Scientist: The target is a response regulator receiver domain-containing protein from Algoriphagus.

Target sequence: MKTYTFLLIEDNEGDVLLMSEALEESGIPFRLIGLQTGQEAIDKINQFDQSELPDLVILDINLPVKNGFEVMREIRNNPKTAALPVMILSTSSNQEDRRKAGQFQPKLFYTKPSDFGEFPALVEAIVSILPKELEK

Starting binder sequence: MRVIQGPNNIGRVESPDGEYVVFLIRDPDDPERPWDADIFRWDPERDRYAKIESRLFDARTLAEAKREARRWIERQ

This is the structural model for those sequences.
């Protein structure tokens, strides 16, 4: 089974850990790279070797200092990362944020859980959008 | 930057009353390193968990690290 690499951009350290533990319980092999600021995300995007791209970027649009939409723009503007699948997390699902997010063609816009018990459902949604492994 | 790899390198232990949550993380590329333990406590004023401590548990396996986390919880 393939090991999936996630780039998680999330300023809340507890949410990084909750995501990681929920991924563990889902049983998929994973490597999660957690970045806590928009600037770290932009720096990492610019450092990726083509062969080391993540399978999915999970981006909290509610980042301090650098707005998550700014990070999304950097992803789409860099030729190496422009086609990466992105899942957007938002603390609310208001229509303005959904409209702004849609401009960047995310795979999914998901309302961020506020409770520990809700992270398994988020992980199920993540698994549903992962690229299928090519078996032959 | 934090890199977490599964399986068997992360765990979670909750106190029975829900007051504490301990996350246990190990770098699989350094298996002799103690487990990192990030400890959260329920903050009823903010309606969320807040990290109160980071420490190391000297344990060889996830099961042992979880036992250390339970002992820590019992002493609170």
């Amino acid at each position: 089974m393939k090991t999936y690499t996630f780039l998680l951009i999330e300023d809340n350290e507890g949410d990084v850990l909750l995501m990681s533990e929920a991924l563990e319980e889902s049983g998929i092999p994973f490597r999660l790279i957690g970045l806590q600021t928009g600037q770290e995300a932009i720096d990492k995007i610019n450092q990726f070797d083509q062969s080391e791209l993540p399978d999915l970027v999970i981006l909290d649009i509610n980042l301090p200092v650098k707005n998550g939409f700014e990070v999304m723009r950097e992803i789409r503007n860099n030729p190496k990362t422009a086609a990466l699948p992105v899942m957007i997390l938002s603390t609310s699902s208001n229509q303005e944020d959904r409209r702004k997010a849609g401009q960047f063609q995310p795979k999914l816009f998901y309302t961020k859980p506020s409770d520990f018990g809700e992270f398994p459902a988020l992980v199920e949604a993540i698994v549903s959008i992962l690229p299928k492994e090519l078996e032959k | 930057m934090r890199v977490i790899q599964g399986p068997n390198n992360i765990g979670r232990v909750e106190s029975p009353d829900g007051e504490y949550v301990v996350f246990l993380i190990r770098d699989p590329d350094d298996p002799e390193r103690p487990w990192d333990a990030d400890i959260f406590r329920w903050d009823p004023e903010r309606d969320r968990y807040a990290k109160i401590e980071s420490r190391l548990f000297d344990a060889r396996t996830l099961a042992e690290a979880k036992r250390e986390a339970r002992r820590w919880i019992e002493r609170q």

Colleague: All structures and binding effects here are predicted by computation, not measured in a laboratory.

Scientist: What does F40->Y + Y49->Q, on binder strands 4 and 5, do in the first round?

Colleague: It is predicted to bind better and becomes the current lead. Y40 keeps the phenylalanine's contacts with target G14 and L17 and adds a hydrogen bond to the G14 backbone. Q49 rests against target F116, as the tyrosine did. The new hydroxyl at position 40 may help, but neither mutation is tested alone.

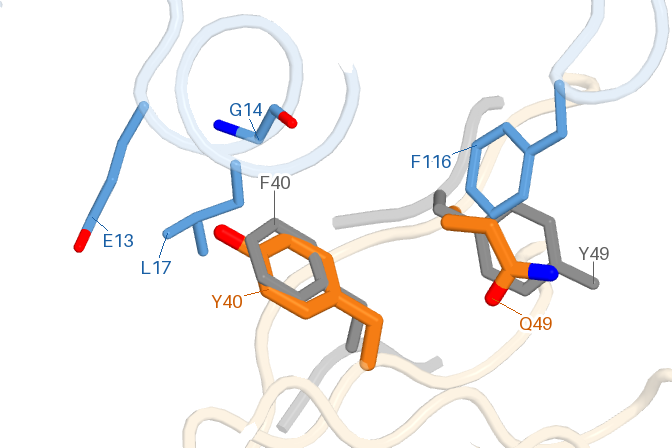
F40->Y + Y49->Q beside target E13, G14, L17 and F116, with old side chains gray, new ones orange and target residues blue. These views use one predicted model apiece and draw its polar contacts as dashes; the text follows the consensus of the predictions, so the two can differ.

Scientist: Building on that, what about F23->V + Q49->A, on strands 3 and 5?

Colleague: The calculation favors this pair, so it is carried into the current lead. V23 keeps contact with target L17 but gives up L18. A49 leaves target F116 for G14 and forms backbone hydrogen bonds to N12 and D15. Binder Y40 loses its hydrogen bond but reaches target F116, whose backbone now bonds to binder R12. Smaller side chains may let the sheet settle closer.

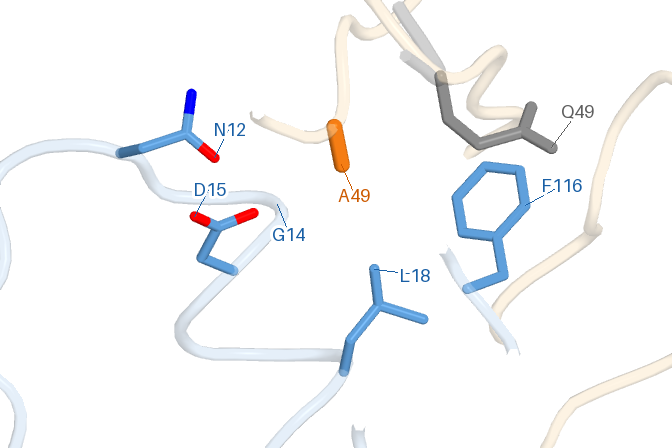
Q49->A near target N12, G14, D15 and F116, with the old binder laid onto the new pose.

Scientist: And R12->H + W42->H, on strands 2 and 4?

Colleague: It is strongly disfavored, and the current lead stays. Binder R12 forms a salt bridge with target E21, while W42 lies across target P113 through F116 and F119 and hydrogen-bonds to the S114 backbone. The variant cannot be placed reliably, so I can only infer that histidine lacks arginine's reach and charge, tryptophan's broad surface, or both.

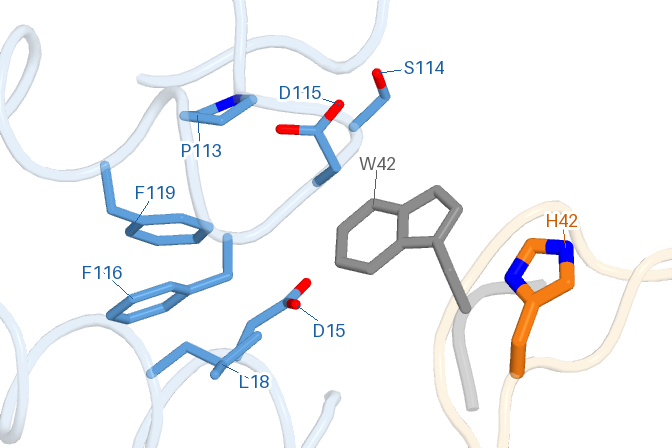
W42->H with target P113, S114, D115, F116 and F119.

Scientist: How does I4->W + R12->Y, on strands 1 and 2, fare?

Colleague: It is predicted to bind far worse, with no trustworthy bound arrangement. In the current lead, I4 sits against target S20 and F30 while its backbone pairs with L32. Tryptophan might crowd that pairing, and tyrosine cannot replace the salt bridge to target E21. Either could be responsible.

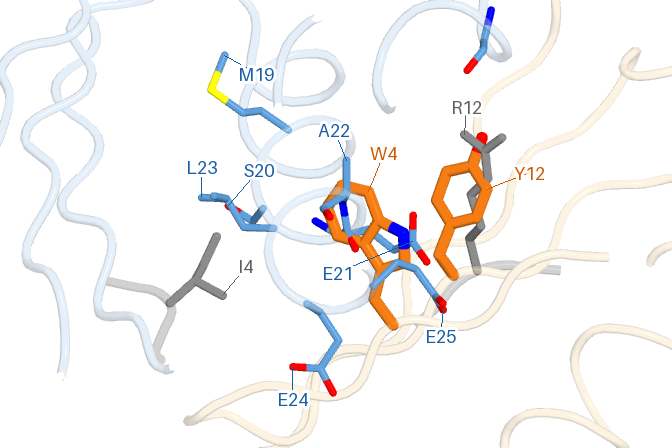
I4->W + R12->Y laid onto the earlier design's pose, near target S20, E21, E24 and F116.

Scientist: What happens with Y40->K + A49->G, on strands 4 and 5?

Colleague: The calculation strongly disfavors it and leaves the binder's placement uncertain. Lysine replaces a ring that covers target G14, L17 and F116, potentially putting a charge on a largely nonpolar patch. Glycine may loosen the backbone that bonds to target N12 and D15. Both are inferences from the current lead's contacts.

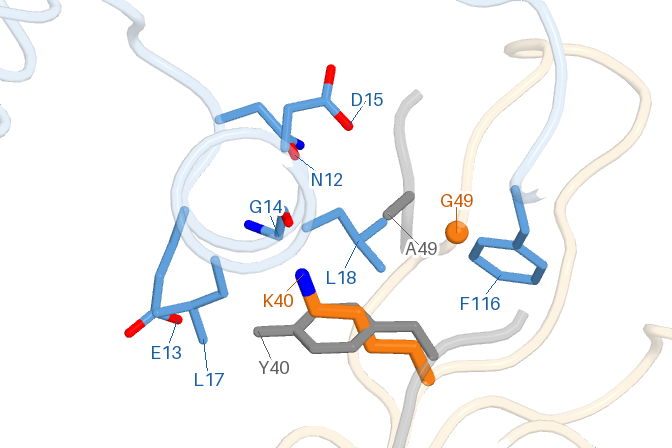
Y40->K + A49->G laid onto the earlier design's pose, near target N12, G14, D15, L17 and F116.

Scientist: Next is I4->Y + R48->L, on strands 1 and 5.

Colleague: Predicted binding is much worse. Y4 keeps the backbone pairing with target L32 and reaches V16 and L17, but leaves F30. L48 still touches target N12, yet loses arginine's salt bridges to E10 and D11. A hydrophobic side chain probably suits that acidic spot poorly, though the tyrosine may share the blame.

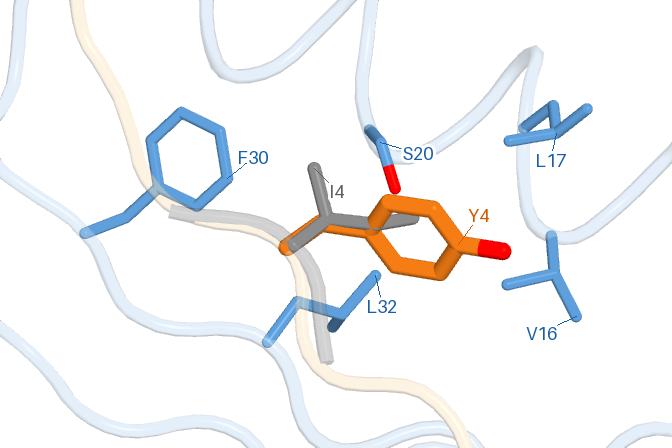
I4->Y among target V16, L17, S20, F30 and L32.

Scientist: What about I25->M + R48->N, on strands 3 and 5?

Colleague: That is also strongly disfavored. M25 contacts target L17 just as isoleucine does, whereas N48 keeps target N12 and forfeits the salt bridges to E10 and D11. This suggests that polarity cannot substitute for positive charge at binder position 48, although a cost from methionine is not excluded.

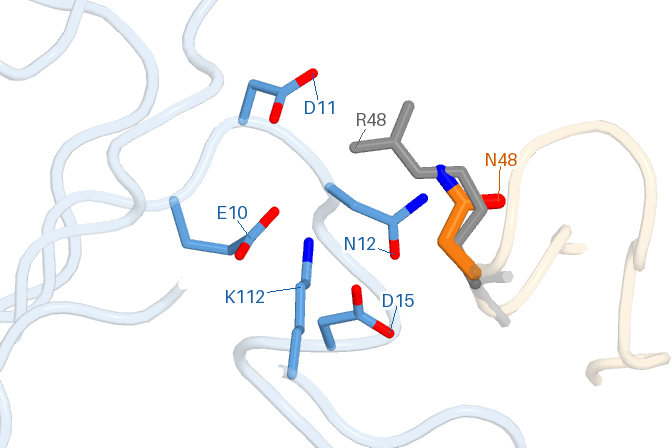
R48->N near target E10, D11, N12 and K112.

Scientist: And A49->K + K51->G, both on strand 5?

Colleague: The variant is predicted to bind far worse, and no dependable complex emerges. Binder A49 sits close against target G14, where a long lysine may not fit. Glycine at 51 removes the side chain that pairs with target E13, and it could also destabilize the strand.

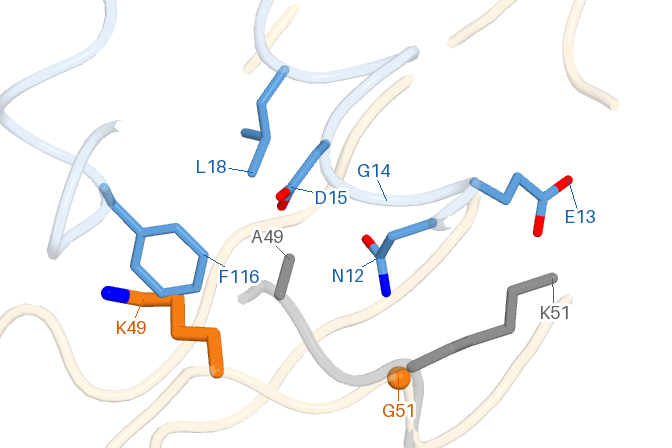
A49->K + K51->G laid onto the earlier design's pose, near target N12, E13, G14 and D15.

Scientist: How does the round with R2->K + R48->H, on strands 1 and 5, turn out?

Colleague: It is disfavored by the calculation. K2 preserves the salt bridge to target E13 and the backbone bond to G34, and adds contact with L17. H48 hydrogen-bonds to target N12 but no longer pairs with E10 and D11. Since histidine is mostly neutral, the lost charge is the likelier cause.

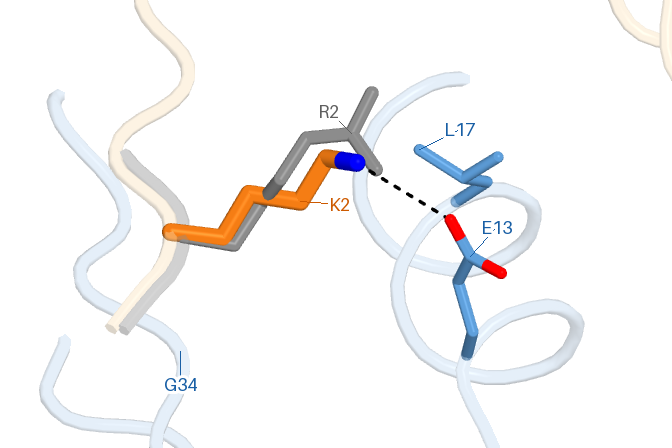
R2->K with target E13, L17 and G34.

Scientist: What does I10->A + Y20->A, on strand 2 and in a loop, do?

Colleague: It makes predicted binding much worse. Binder I10 spans L17, S20, E21 and E24 on the target helix, and alanine reaches only E21 and E24. Binder position 20 merely grazes target F116 with either side chain. Lost helix coverage is a plausible cause, though the tyrosine could matter to the binder's own fold.

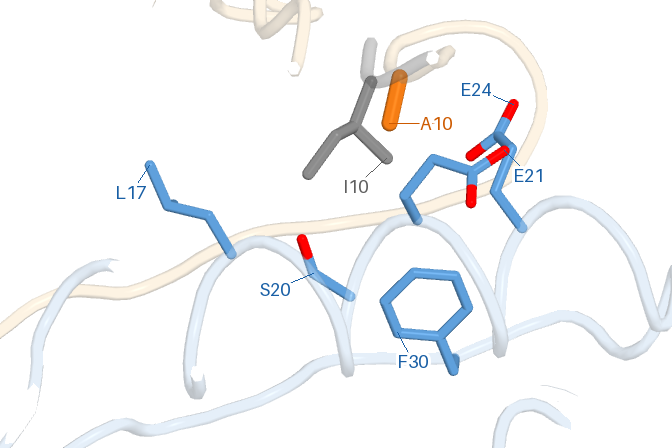
I10->A facing target L17, S20, E21 and E24.

Scientist: And N8->R + R48->H, in a loop and on strand 5?

Colleague: This pair is predicted to bind worse. R8 retains the backbone hydrogen bond to target E24, while H48 again trades the E10 and D11 salt bridges for a hydrogen bond to target N12. Seeing the same trade and outcome with a different partner mutation strengthens the case for arginine at 48, without isolating it.

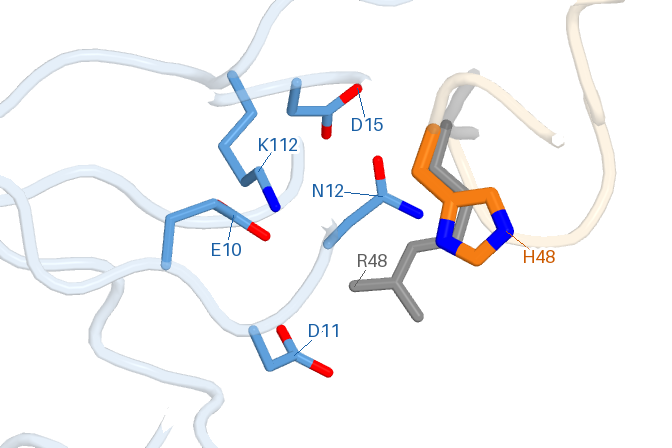
R48->H near target E10, D11, N12 and K112.

Scientist: What about I4->R + K66->R, on strand 1 and the binder's helix?

Colleague: The calculation disfavors it strongly. R4 keeps its backbone bond to target L32, but its side chain leaves S20 and F30 for L17. Position 66 loses only a marginal contact with target E25. As with the aromatic replacements, the inference is that compact, nonpolar isoleucine fits position 4 better than larger residues.

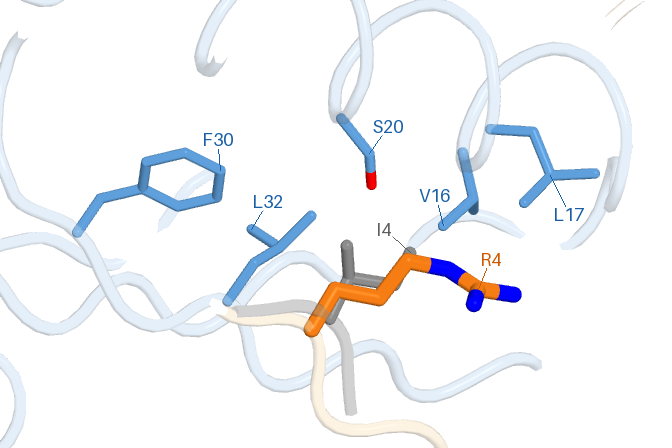
I4->R among target L17, S20, F30 and L32.

Scientist: How does V3->I + I10->T, on strands 1 and 2, compare?

Colleague: It is predicted to bind far worse than the current lead. I3 lies against target R31, like valine. T10 retains only target E21, losing L17, S20 and E24. Threonine is branched like isoleucine but smaller and more polar, so this and the alanine variant suggest that position 10 needs hydrophobic bulk.

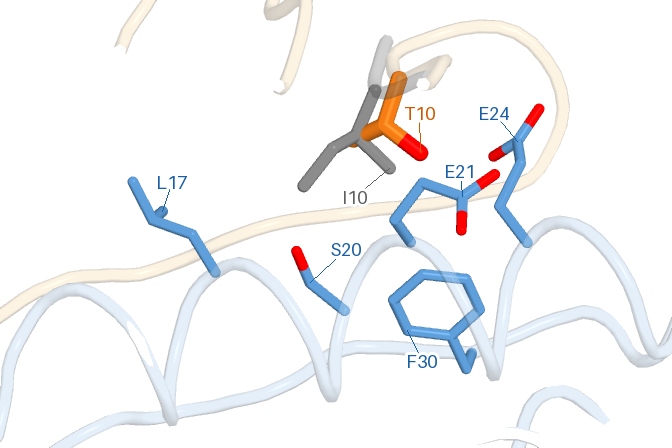
I10->T facing target L17, S20, E21 and E24.

Scientist: Next is G6->L + I25->R, just after strand 1 and on strand 3.

Colleague: That combination is heavily disfavored. L6 contacts target L17 and S20, but glycine's backbone bond to F30 disappears, as does the one between binder R2 and target G34. R25 still touches target L17, now bringing a charge beside it. The leucine may pull the paired strands out of alignment, though the arginine could contribute.

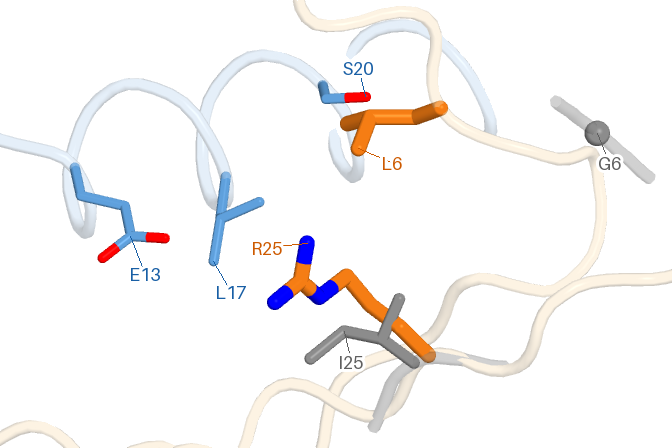
G6->L + I25->R near target E13, L17 and S20, with the old binder laid onto the new pose.

Scientist: And G6->A + N8->K, both in that loop?

Colleague: Predicted binding is again far worse. A6 touches target F30 but loses the backbone bond to it, and K8 only brushes target E24, without the earlier hydrogen bond. Both replacements of binder G6 lose the same bond, hinting that the loop needs a backbone shape that glycine adopts most easily.

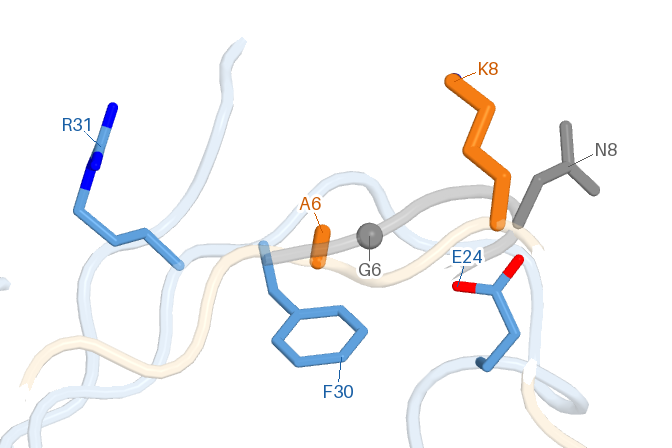
G6->A + N8->K beside target E24, F30 and R31.

Scientist: What comes of W42->R + A49->Y, on strands 4 and 5?

Colleague: It is strongly disfavored, with no reliable placement on the target. Arginine is presumably a poor substitute for tryptophan's ring against target P113, F116 and F119. Tyrosine at 49 may also obstruct the close approach to target G14. Their effects cannot be separated.

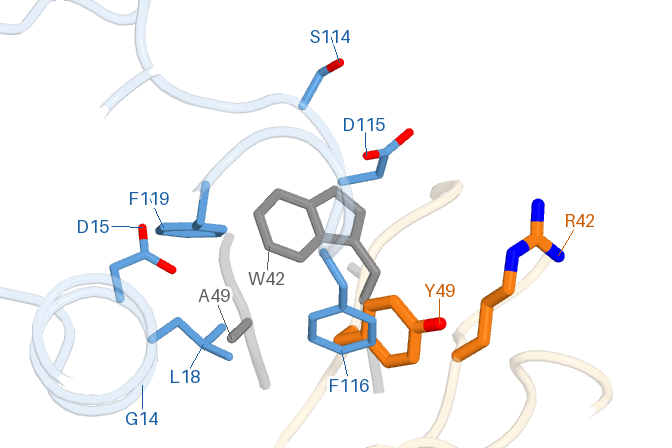
W42->R + A49->Y laid onto the earlier design's pose, near target G14, D15, S114, F116 and F119.

Scientist: What about V3->A + L62->F, on strand 1 and the binder's helix?

Colleague: It is predicted to bind much worse. A3 loses valine's contact with target R31 and only skims L32 and I33, while F62 loses leucine's faint contact with target E24. These small changes hardly explain so large an effect. Alanine may weaken the strand, or phenylalanine may disturb the fold.

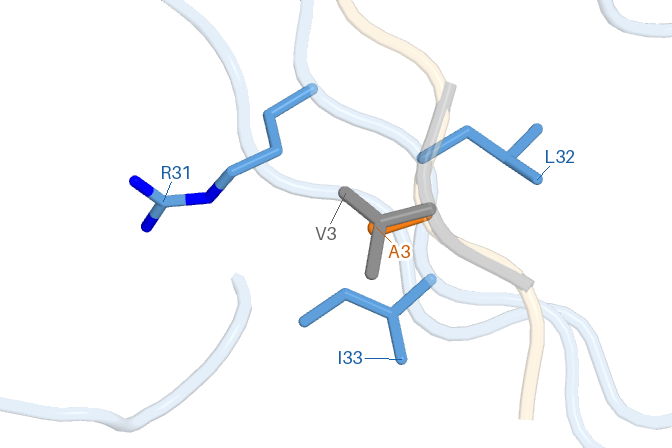
V3->A beside target R31, L32 and I33.

Scientist: And P7->K + Y40->H, in a loop and on strand 4?

Colleague: Predicted binding is about the same, so the current lead stays. Position 7 scarcely reaches target E24 either way. H40 keeps target G14 and F116 but loses L17, suggesting that a smaller ring can do much of tyrosine's job.

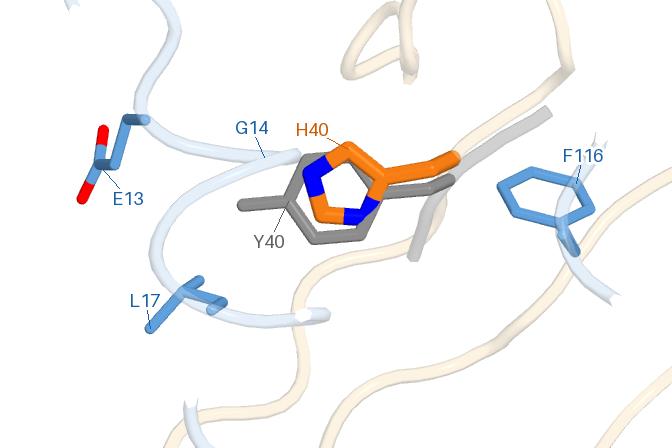
Y40->H near target E13, G14, L17 and F116.

Scientist: How does Q5->E + P7->N, on strand 1 and the following loop, fare?

Colleague: The calculation has no clear preference, and the pair is not carried forward. E5 turns a glancing contact with target R31 into a salt bridge, and N7 gains a backbone hydrogen bond to target E24. Binder I25 loses target L17 while binder V23 gains L18. The new polar bonds may simply replace interactions with water.

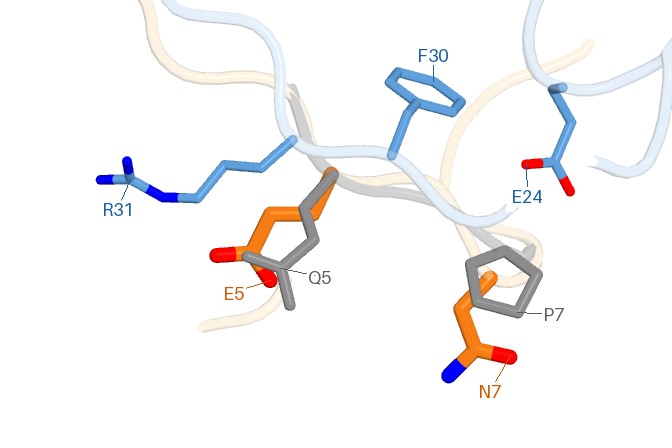
Q5->E + P7->N beside target E24, F30 and R31.

Scientist: Which design is best overall?

Colleague: The one from the second round, which carries F23->V + F40->Y + Y49->A relative to the start. It is predicted to bind far better than the starting binder, and its interface is modelled with confidence.

Final binder sequence: MRVIQGPNNIGRVESPDGEYVVVLIRDPDDPERPWDADIYRWDPERDRAAKIESRLFDARTLAEAKREARRWIERQ

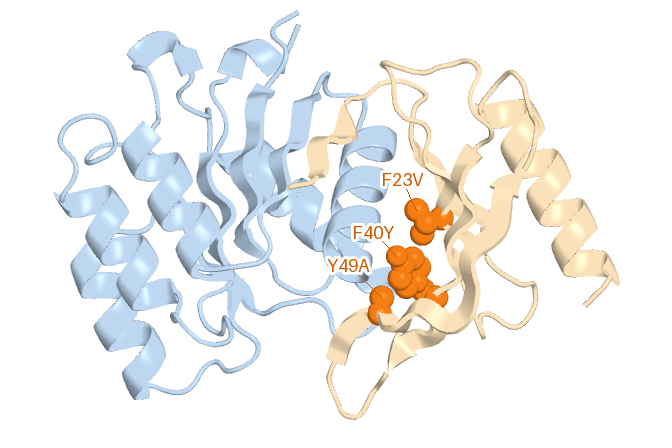
The whole final complex, with the target pale blue, the binder pale orange and the side chains that differ from the start as orange spheres.

Scientist: So what does this target want from a binder?

Colleague: The predictions favor a binder edge that pairs its backbone with target F30, L32 and G34, using glycine at 6, a compact hydrophobic residue at 4 and the backbone of R2. Across the target helix around L17, they favor nonpolar coverage from binder I10, V23 and I25, with a ring at 40. Small A49 appears to allow backbone bonds to target N12 and D15, and broad W42 covers the target's P113 to F119 region. Positive side chains meet the target's acids: binder R48 with E10 and D11, R12 with E21, and R2 and K51 with E13.

The calculations disfavor variants that enlarge binder position 4 or 6, shrink 10, replace W42, remove the charge at 48, or put glycine or a large residue in place of A49. Positions 5 and 7 look tolerant, though extra polar bonds there bring no predicted gain. Because the mutations come in pairs, each single-position preference remains an inference.